Reshaping a nanobody against a DksA/TraR zinc finger protein

The surface that the nanobody covered was a helical face of its target, a DksA/TraR C4-type zinc finger domain-containing protein. On this face a phenylalanine and several aliphatic side chains formed a nonpolar patch, with arginines nearby. All structures and changes in binding described here were predicted by computation, and none was measured.

Target sequence: MTVAIHQTEAVADEPLELLRGMLAEQFALHTARLAELAVSEGLPDGGEDQHTLDVLATASRQAIRDAARALQRMAEGTYGLCENCHQSIPLGRLRAMPDARYCTRCRPHIGRRRWT

Starting nanobody: QVQLQESGGGLVQAGGSLRLSCAASGRTFDLIAMGWFRQAPGKEREFVTAILLAVGVTNYADSVKGRFTISRDNAKNTAYLQMNSLKPEDTAVYYCAGISLSPGTVYPGFDYWGQGTQVTVSS

A model of the two together, with the target as the first chain:
């Protein structure tokens, strides 16, 4: 008898624990950044205007959402599967980008982070 | 829209314990994280701890690690802060805060805030 382990076969226990740690660190980093941004509000001598603070906070909230999504998928047993085609995302891609949602074939064309 | 309300603050002797609660109401399915901040008189507000509601992953400021524990009860939409081994420097107004799933918030920092509850630790 097999349990539904096919969905986690691309990510063994040791790499999964490392990836979970990286995602927990992403959560920790961005909660701290949001705390720093809340303190900086209204102090232009810090070099930041209100628009810049809003952009940075939006980016940090997005990073928290991405970490939360990946961690939830780990708990559900679907982490590491492409959200479009349901094929396994290569482990090397997950190690570089633990919150990756898509394999390289299904990756959206828009909104890439700096990868040049 | 989410509303957050803190409770459980008060006066306690150094070395003592206190438990804060933060009840969330309204559109609570949008919340992905809840946390606690504090502000002592004359100081800037500082991060204390946060928890991802769905999976229970936590983060603690170094100053409270090992003494404070955040938890949640998703059925009650409530986060808790257990504060042990309290020190006079823990005296502050403690604010509950939340981060929503919806990207359209207009507030910098955390999306929602409670009104705060006073914690006073006497020596």
């Amino acid at each position: 008898m097999t349990v539904a382990i096919h969905q986690t076969e691309a990510v063994a226990d040791e790499p999964l624990e490392l990836l979970r740690g990286m995602l927990a660190e992403q959560f920790a980093l961005h909660t701290a950044r949001l705390a720093e941004l809340a303190v900086s509000e209204g102090l232009p001598d810090g070099g930041e205007d209100q628009h810049t603070l809003d952009v940075l906070a939006t980016a940090s909230r997005q990073a928290i959402r991405d970490a939360a999504r990946a961690l939830q998928r780990m708990a559900e047993g679907t982490y590491g599967l492409c959200e479009n085609c349901h094929q396994s995302i290569p482990l090397g891609r997950l190690r570089a980008m633990p919150d990756a949602r898509y394999c390289t074939r299904c990756r959206p064309h828009i909104g890439r982070r700096r990868w040049t | 829209q989410v509303q957050l309300q803190e409770s459980g603050g008060g006066l306690v002797q150094a070395g003592g314990s206190l438990r804060l609660s933060c009840a969330a109401s309204g559109r609570t399915f949008d919340l992905i994280a809840m946390g606690w901040f504090r502000q002592a008189p004359g100081k800037e507000r500082e991060f204390v701890t946060a928890i991802l509601l769905a999976v229970g992953v936590t983060n603690y400021a170094d100053s409270v690690k090992g003494r404070f524990t955040i938890s949640r009860d998703n059925a009650k939409n409530t986060a808790y802060l257990q504060m042990n081994s309290l020190k006079p420097e823990d005296t502050a107004v403690y604010y509950c805060a939340g981060i929503s799933l919806s990207p359209g918030t207009v507030y910098p920092g955390f999306d929602y805030w409670g009104q705060g509850t006073q914690v006073t630790v006497s020596s």

The nanobody's second binding loop, CDR2, lay over the patch around target Phe27, while CDR3 met target Arg61 and Arg65. CDR1 and the framework added further contacts. Residues are numbered sequentially along each chain, not by an antibody scheme, and belong to the nanobody unless assigned to the target. Each variant was compared with the parent sequence, meaning the best design up to that point.

The first variant was Ile32→Phe + Tyr107→Arg. Ile32 in CDR1 had rested against target Arg65, and the backbone of Tyr107 in CDR3 had hydrogen-bonded to target Arg61. Predicted affinity fell. Phe32 lay against target Ile64 and Ala68, and Arg107 kept the backbone bond, but Asn59 and Ser100 lost their hydrogen bonds and Glu44 left target Val39. The larger ring may have shifted the nanobody.

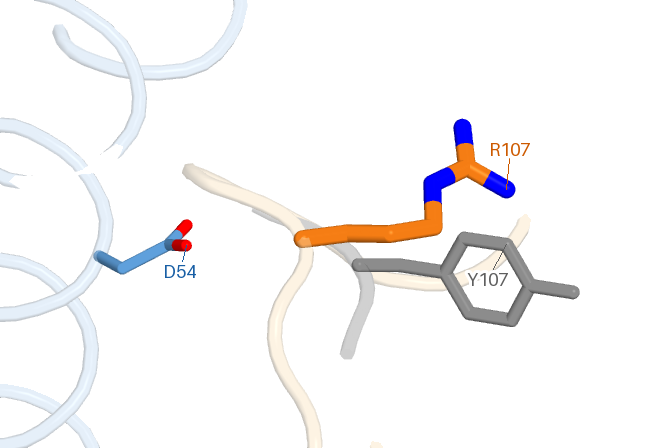
Tyr107→Arg is shown near target Asp54, with the old side chain gray, the new one orange and the target residue blue. In every panel, a dashed line is a polar contact in that particular model; only those that persist from model to model count as bonds in the text.

Ser100→Gln + Tyr107→Trp altered two CDR3 residues whose backbones had bonded to target Arg65 and Arg61, respectively. This was a poorer predicted binder. Trp107 reached target Glu41 and Gln50, but both backbone bonds disappeared, and the new packing apparently did not make up for them.

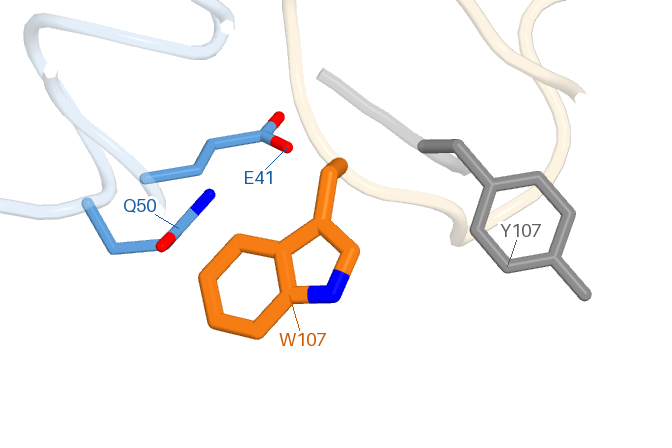
Tyr107→Trp is shown with target Glu41 and Gln50.

In CDR2, Ile51→Lys + Val57→Ser replaced a residue that grazed target Phe27 and one that sat against target Ala24 and Leu71. Predicted affinity fell sharply, and the nanobody could not be placed reliably. Charged and polar side chains probably suited this nonpolar patch badly, although their effects could not be separated.

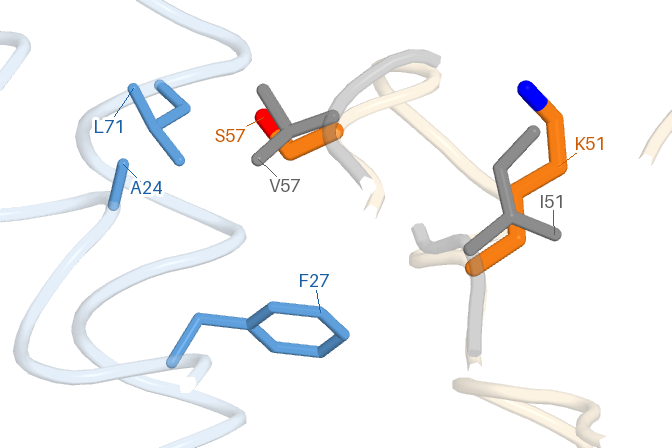
Ile51→Lys + Val57→Ser is shown with target Ala24, Phe27 and Leu71.

Ser100→Lys + Pro103→Val changed two neighbors of target Arg65, one bonded to it through the backbone and the other packed against it. Predicted affinity was essentially unchanged, and the parent sequence was kept. Both new residues only brushed that arginine, while Pro108 gained a contact with target Leu53 that may have offset the loss.

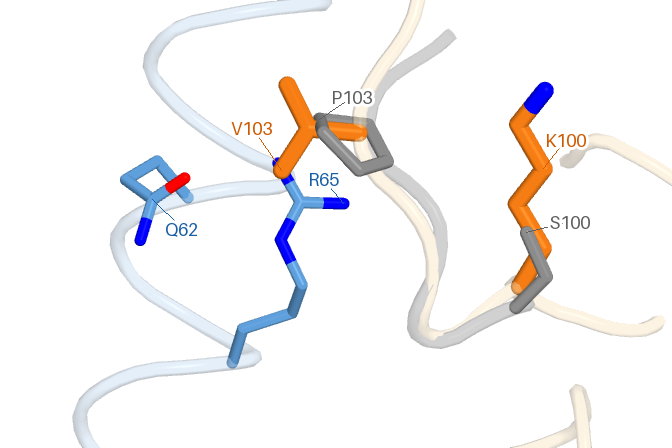
Ser100→Lys + Pro103→Val is shown with target Gln62 and Arg65.

Next came Ala50→Ile + Ile99→Asp + Gly109→Met. Ala50 had lightly touched target Phe27 and Thr31, Ile99 had leaned on target Arg61 and Ile64, and the Gly109 backbone had bonded to target Arg61. The result was a far poorer predicted binder, with no dependable structure of the complex. Burying a charge or crowding two small sites could each explain this.

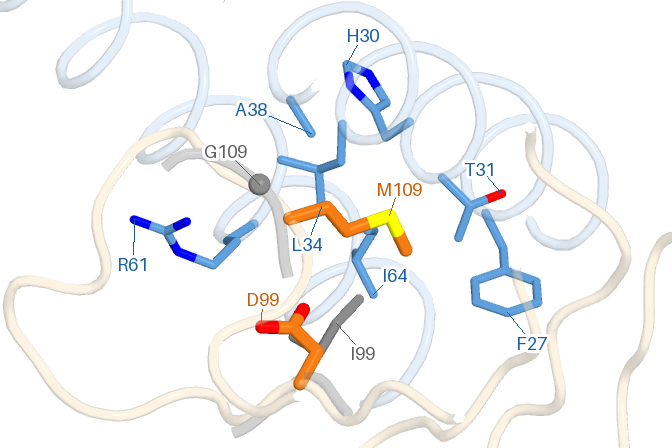
Ile99→Asp + Gly109→Met is laid onto the earlier design's pose, with target Phe27, Leu34, Arg61 and Ile64 among the residues drawn.

Leu52→Trp + Pro103→Asn + Tyr107→Met exchanged the leucine lying on target Phe27 and Ala68, along with CDR3 contacts to target Arg65 and Arg61. Predicted affinity dropped steeply. The binding arrangement became uncertain, perhaps because tryptophan was too large for the leucine's space.

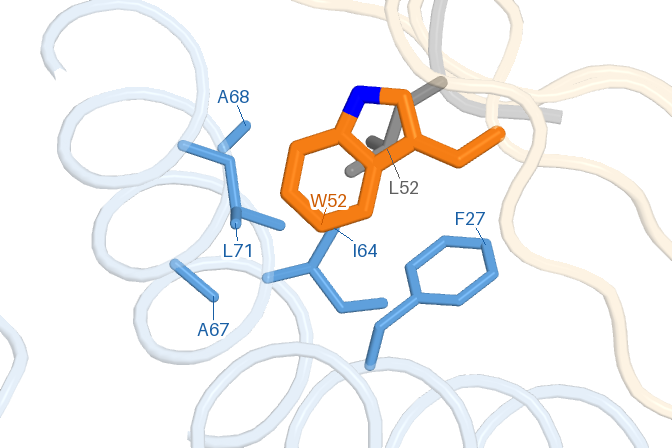
Leu52→Trp is shown with target Phe27, Ile64, Ala67, Ala68 and Leu71.

Leu52→Asp + Leu101→Glu replaced the same CDR2 leucine and a CDR3 leucine whose backbone bonded to target Arg65. This variant was a much poorer predicted binder and had no well-defined position on the target. A carboxylate is costly to strip of water, and the nonpolar surroundings of position 52 probably offered little in return.

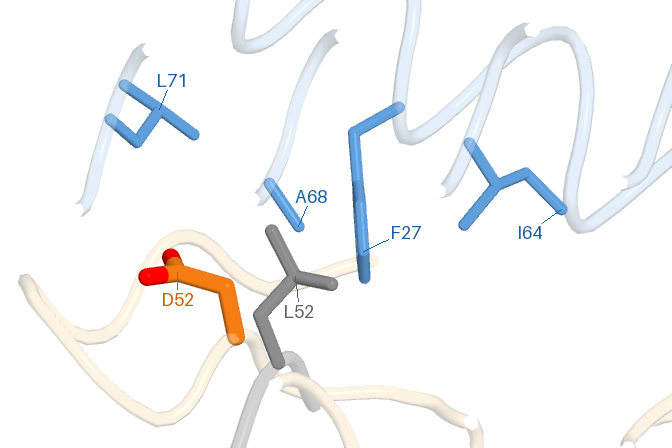
Leu52→Asp is shown with target Phe27, Ile64, Ala68 and Leu71.

Leu101→Trp + Val106→Pro changed the leucine bonded to target Arg65 and a valine with no lasting target contact. Predicted affinity rose, and this variant became the parent sequence. Trp101 preserved the backbone bond and spread onto target Ala68 and Arg69, while Pro106 skimmed target Asp54 and Arg61. The broad indole ring likely added useful packing, and proline may have stiffened the loop, but neither was tested alone.

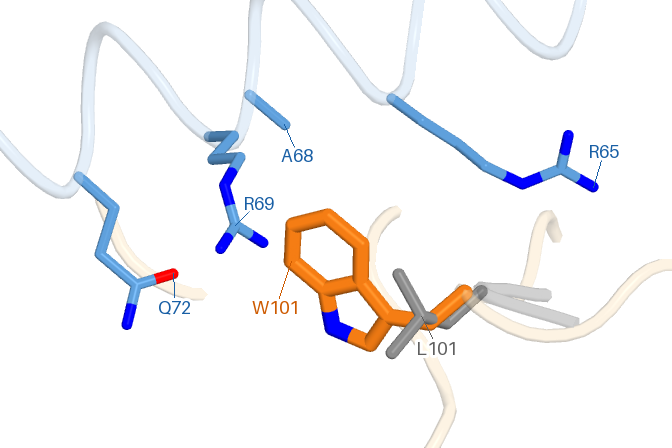
Leu101→Trp is shown with target Arg65, Ala68, Arg69 and Gln72.

Ile32→Ser + Val57→Ile altered residues that now rested on target Arg65 and Ala24, respectively. A large fall in predicted affinity followed. Ser32 made no stable contact, and although Ile57 extended to target Phe27 and Leu71, Ala50 lost its packing against that phenylalanine. The extra bulk at 57 may have disturbed a close fit, or position 32 may have disfavored a polar group.

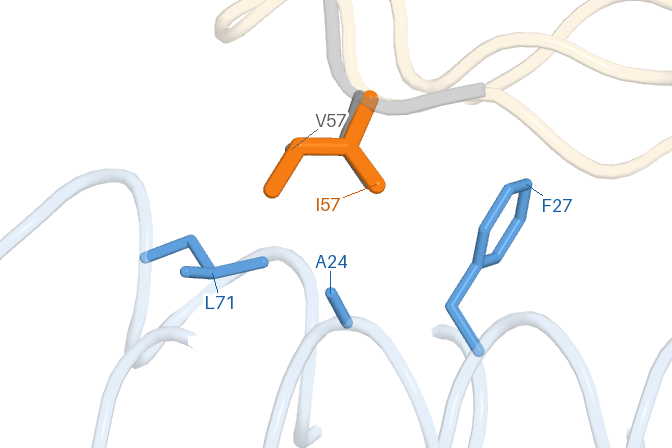
Val57→Ile is shown with target Ala24, Phe27 and Leu71.

In Leu52→Ser + Gly109→Leu + Phe110→Leu, the original leucine had covered target Phe27 and Ala68, the glycine had bonded to target Arg61, and the phenylalanine had met target Leu34. Predicted affinity fell far below that of the parent sequence, and no trustworthy complex emerged. Shrinking two nonpolar contacts while enlarging a glycine plausibly spoiled the fit in several places.

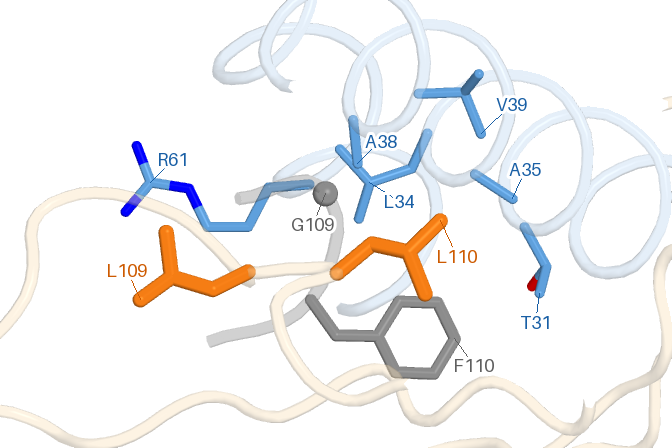
Gly109→Leu + Phe110→Leu is shown with target residues including Leu34, Ala35, Ala38 and Arg61.

Val55→Pro + Thr58→Asn + Pro103→Tyr involved a valine lying against target Leu71 and two residues in glancing contact with target Phe27 and Arg65, respectively. It gave a poorer predicted binder. Pro55 and Asn58 kept those contacts, but Tyr103 found no steady partner and Ala50 no longer pressed on target Phe27. A small change in CDR2 shape was one possible cause.

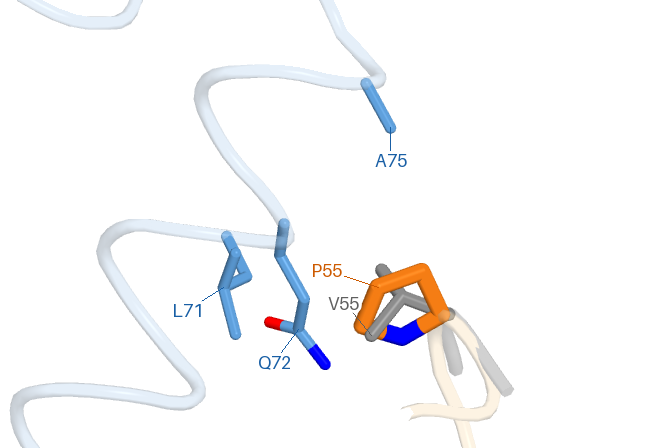
Val55→Pro is shown with target Leu71, Gln72 and Ala75.

Ala33→Met + Asp111→Trp replaced an alanine just within reach of target Phe27 and an aspartate that formed salt bridges with target Arg61 and Arg65. Predicted affinity fell greatly, leaving the nanobody's placement unresolved. Removing the arginines' charge partner was a likely cause, though methionine could also have crowded the interface.

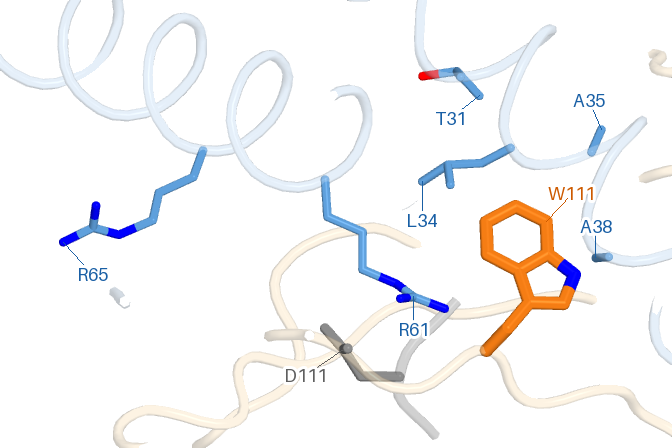
Asp111→Trp is shown with target residues including Leu34, Arg61 and Arg65.

Ser100→Leu + Pro103→Ile changed the serine whose backbone bonded to target Arg65 and the proline that grazed it. This was a poorer predicted binder. The bond survived and Ile103 lightly touched target Gln62 and Arg65, so the contacts did not explain the decline.

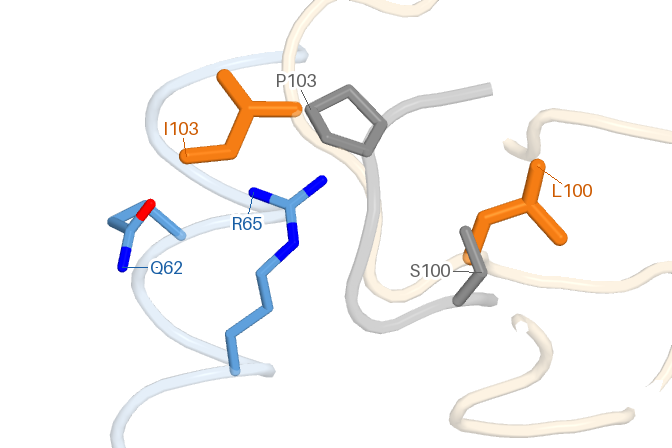
Ser100→Leu + Pro103→Ile is shown with target Gln62 and Arg65.

Pro103→Asp + Tyr107→Gly replaced residues that, in this parent sequence, only brushed target Arg65 and Asp54, respectively. The variant was a better predicted binder, and both substitutions were carried forward. Gly107 formed a backbone hydrogen bond to target Arg61, while Asp103 remained in marginal contact with target Arg65. Glycine may have let the loop settle closer, and aspartate may have added attraction to the arginines.

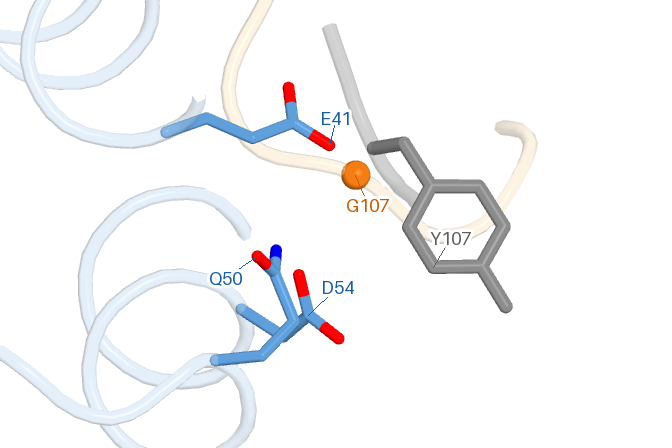
Tyr107→Gly is shown with target Glu41, Gln50 and Asp54.

Ile32→Asp + Val57→Phe followed. Ile32 had been lying on target Ile64 and Arg65, and Val57 on target Ala24 and Phe27. Predicted affinity fell steeply, and the modelled complex was too uncertain to interpret. A charge beside target Ile64, an oversized ring at 57, or both could have been responsible.

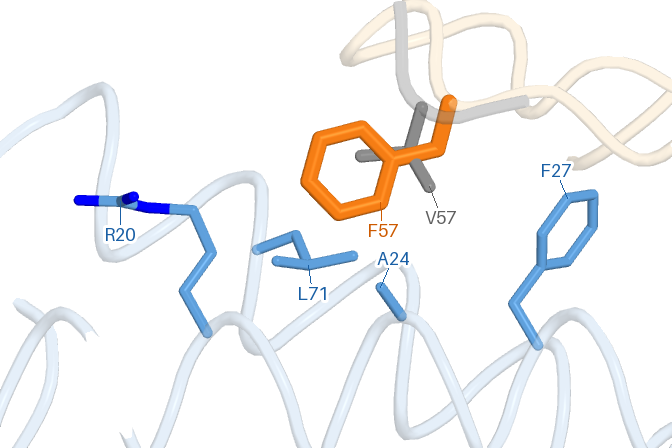
Val57→Phe is shown with target Arg20, Ala24, Phe27 and Leu71.

Ile32→Asp + Thr58→Trp + Trp101→Leu changed the same isoleucine, a threonine at the edge of target Phe27, and the tryptophan covering target Ala68 and Arg69. The outcome was a far poorer predicted binder. Asp32 had no consistent contact, and Trp58 still only skimmed the phenylalanine. Leu101 kept its backbone bond but lay on target Ile64 and Arg65 instead. Asn59 and Ile99 also lost contacts, and Gly107 its bond to target Arg61, suggesting a general loosening.

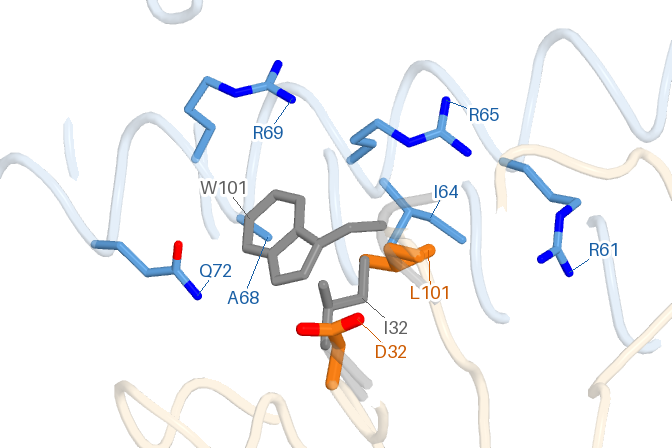
Ile32→Asp + Trp101→Leu is shown with target residues including Ile64, Arg65, Ala68 and Arg69.

In Ile32→Ala + Leu52→Ile + Ala54→Ser, the outgoing isoleucine had touched target Ile64 and Arg65, the leucine target Phe27 and Ala68, and the alanine target Gln72. Predicted affinity rose, making this the new parent sequence. Ala32 had no regular contact, while Ile52 and Ser54 kept their predecessors' partners. Val57 traded target Phe27 for target Leu71, and Ile99 gained packing against target Arg61. The trio may have let the loops seat more comfortably, though no single substitution could be credited.

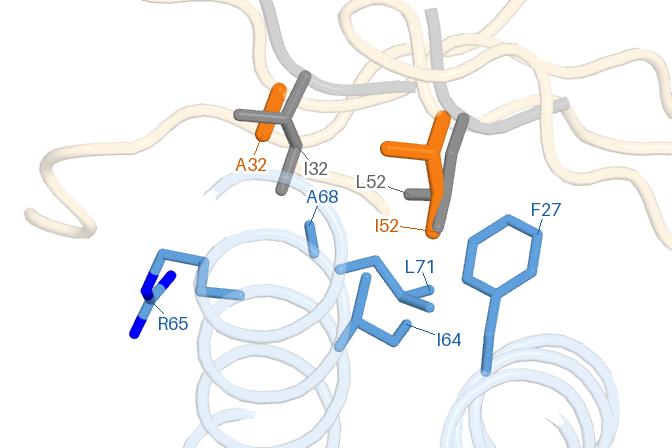
Ile32→Ala + Leu52→Ile is shown with target Phe27, Ile64, Arg65, Ala68 and Leu71.

Phe29→Ser + Ser100→Gly + Thr105→Ser altered a CDR1 residue without a persistent contact, a serine grazing target Arg65, and a threonine whose backbone bonded to target Arg61. Predicted affinity stayed about level, so the parent sequence was retained. Ser29 remained without a partner, Gly100 gained a backbone bond to target Arg65, and Ser105 lost the bond to target Arg61. The gain and loss may have cancelled.

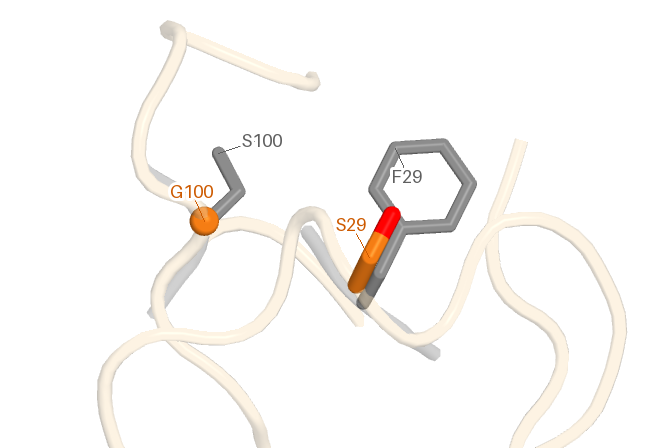
Phe29→Ser + Ser100→Gly is shown with no target residue close enough to be drawn.

The best design overall carried Ile32→Ala + Leu52→Ile + Ala54→Ser + Leu101→Trp + Pro103→Asp + Val106→Pro + Tyr107→Gly. It was a far better predicted binder than the starting nanobody, and in its confidently modelled interface Asp103 formed a salt bridge with target Arg65.

Final nanobody: QVQLQESGGGLVQAGGSLRLSCAASGRTFDLAAMGWFRQAPGKEREFVTAIILSVGVTNYADSVKGRFTISRDNAKNTAYLQMNSLKPEDTAVYYCAGISWSDGTPGPGFDYWGQGTQVTVSS

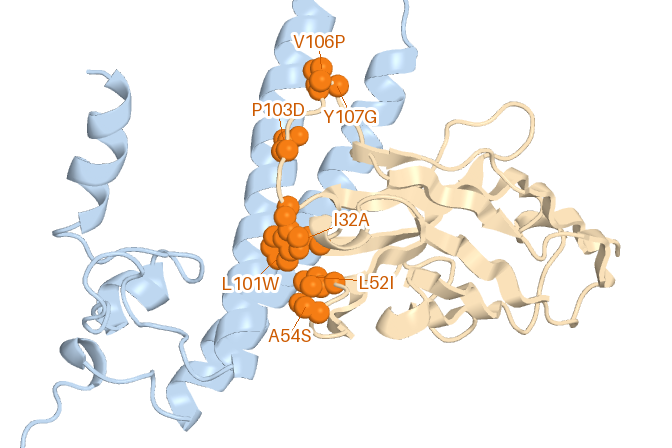
The whole final complex is shown with the target pale blue, the nanobody pale orange and the side chains that differ from the start as orange spheres.

Because substitutions always came in groups, the preferences of single positions remained inferences. Over target Ala24, Phe27, Ala68 and Leu71, the predictions favored compact nonpolar side chains: alanine at 50, isoleucine or leucine at 52, and valine at 55 and 57. Asn59 supplied hydrogen bonds beside them, while Phe37, Phe47 and Phe110 covered target Ala35, Thr31 and Leu34. Around target Arg61 and Arg65, the predictions favored aspartates at 103 and 111, packing from Ile99 and a broad Trp101, and glycines at 107 and 109 whose backbones made hydrogen bonds.

The changes to avoid, on these predictions, were polar or aromatic residues at 32, 52 and 57, added bulk at 109, and loss of Asp111. Negative charge was no general answer to the arginines, since variants with acids at 32, 99 or 101 were all much poorer predicted binders. The favored design placed its acids where they could form salt bridges and kept its nonpolar contacts closely fitted.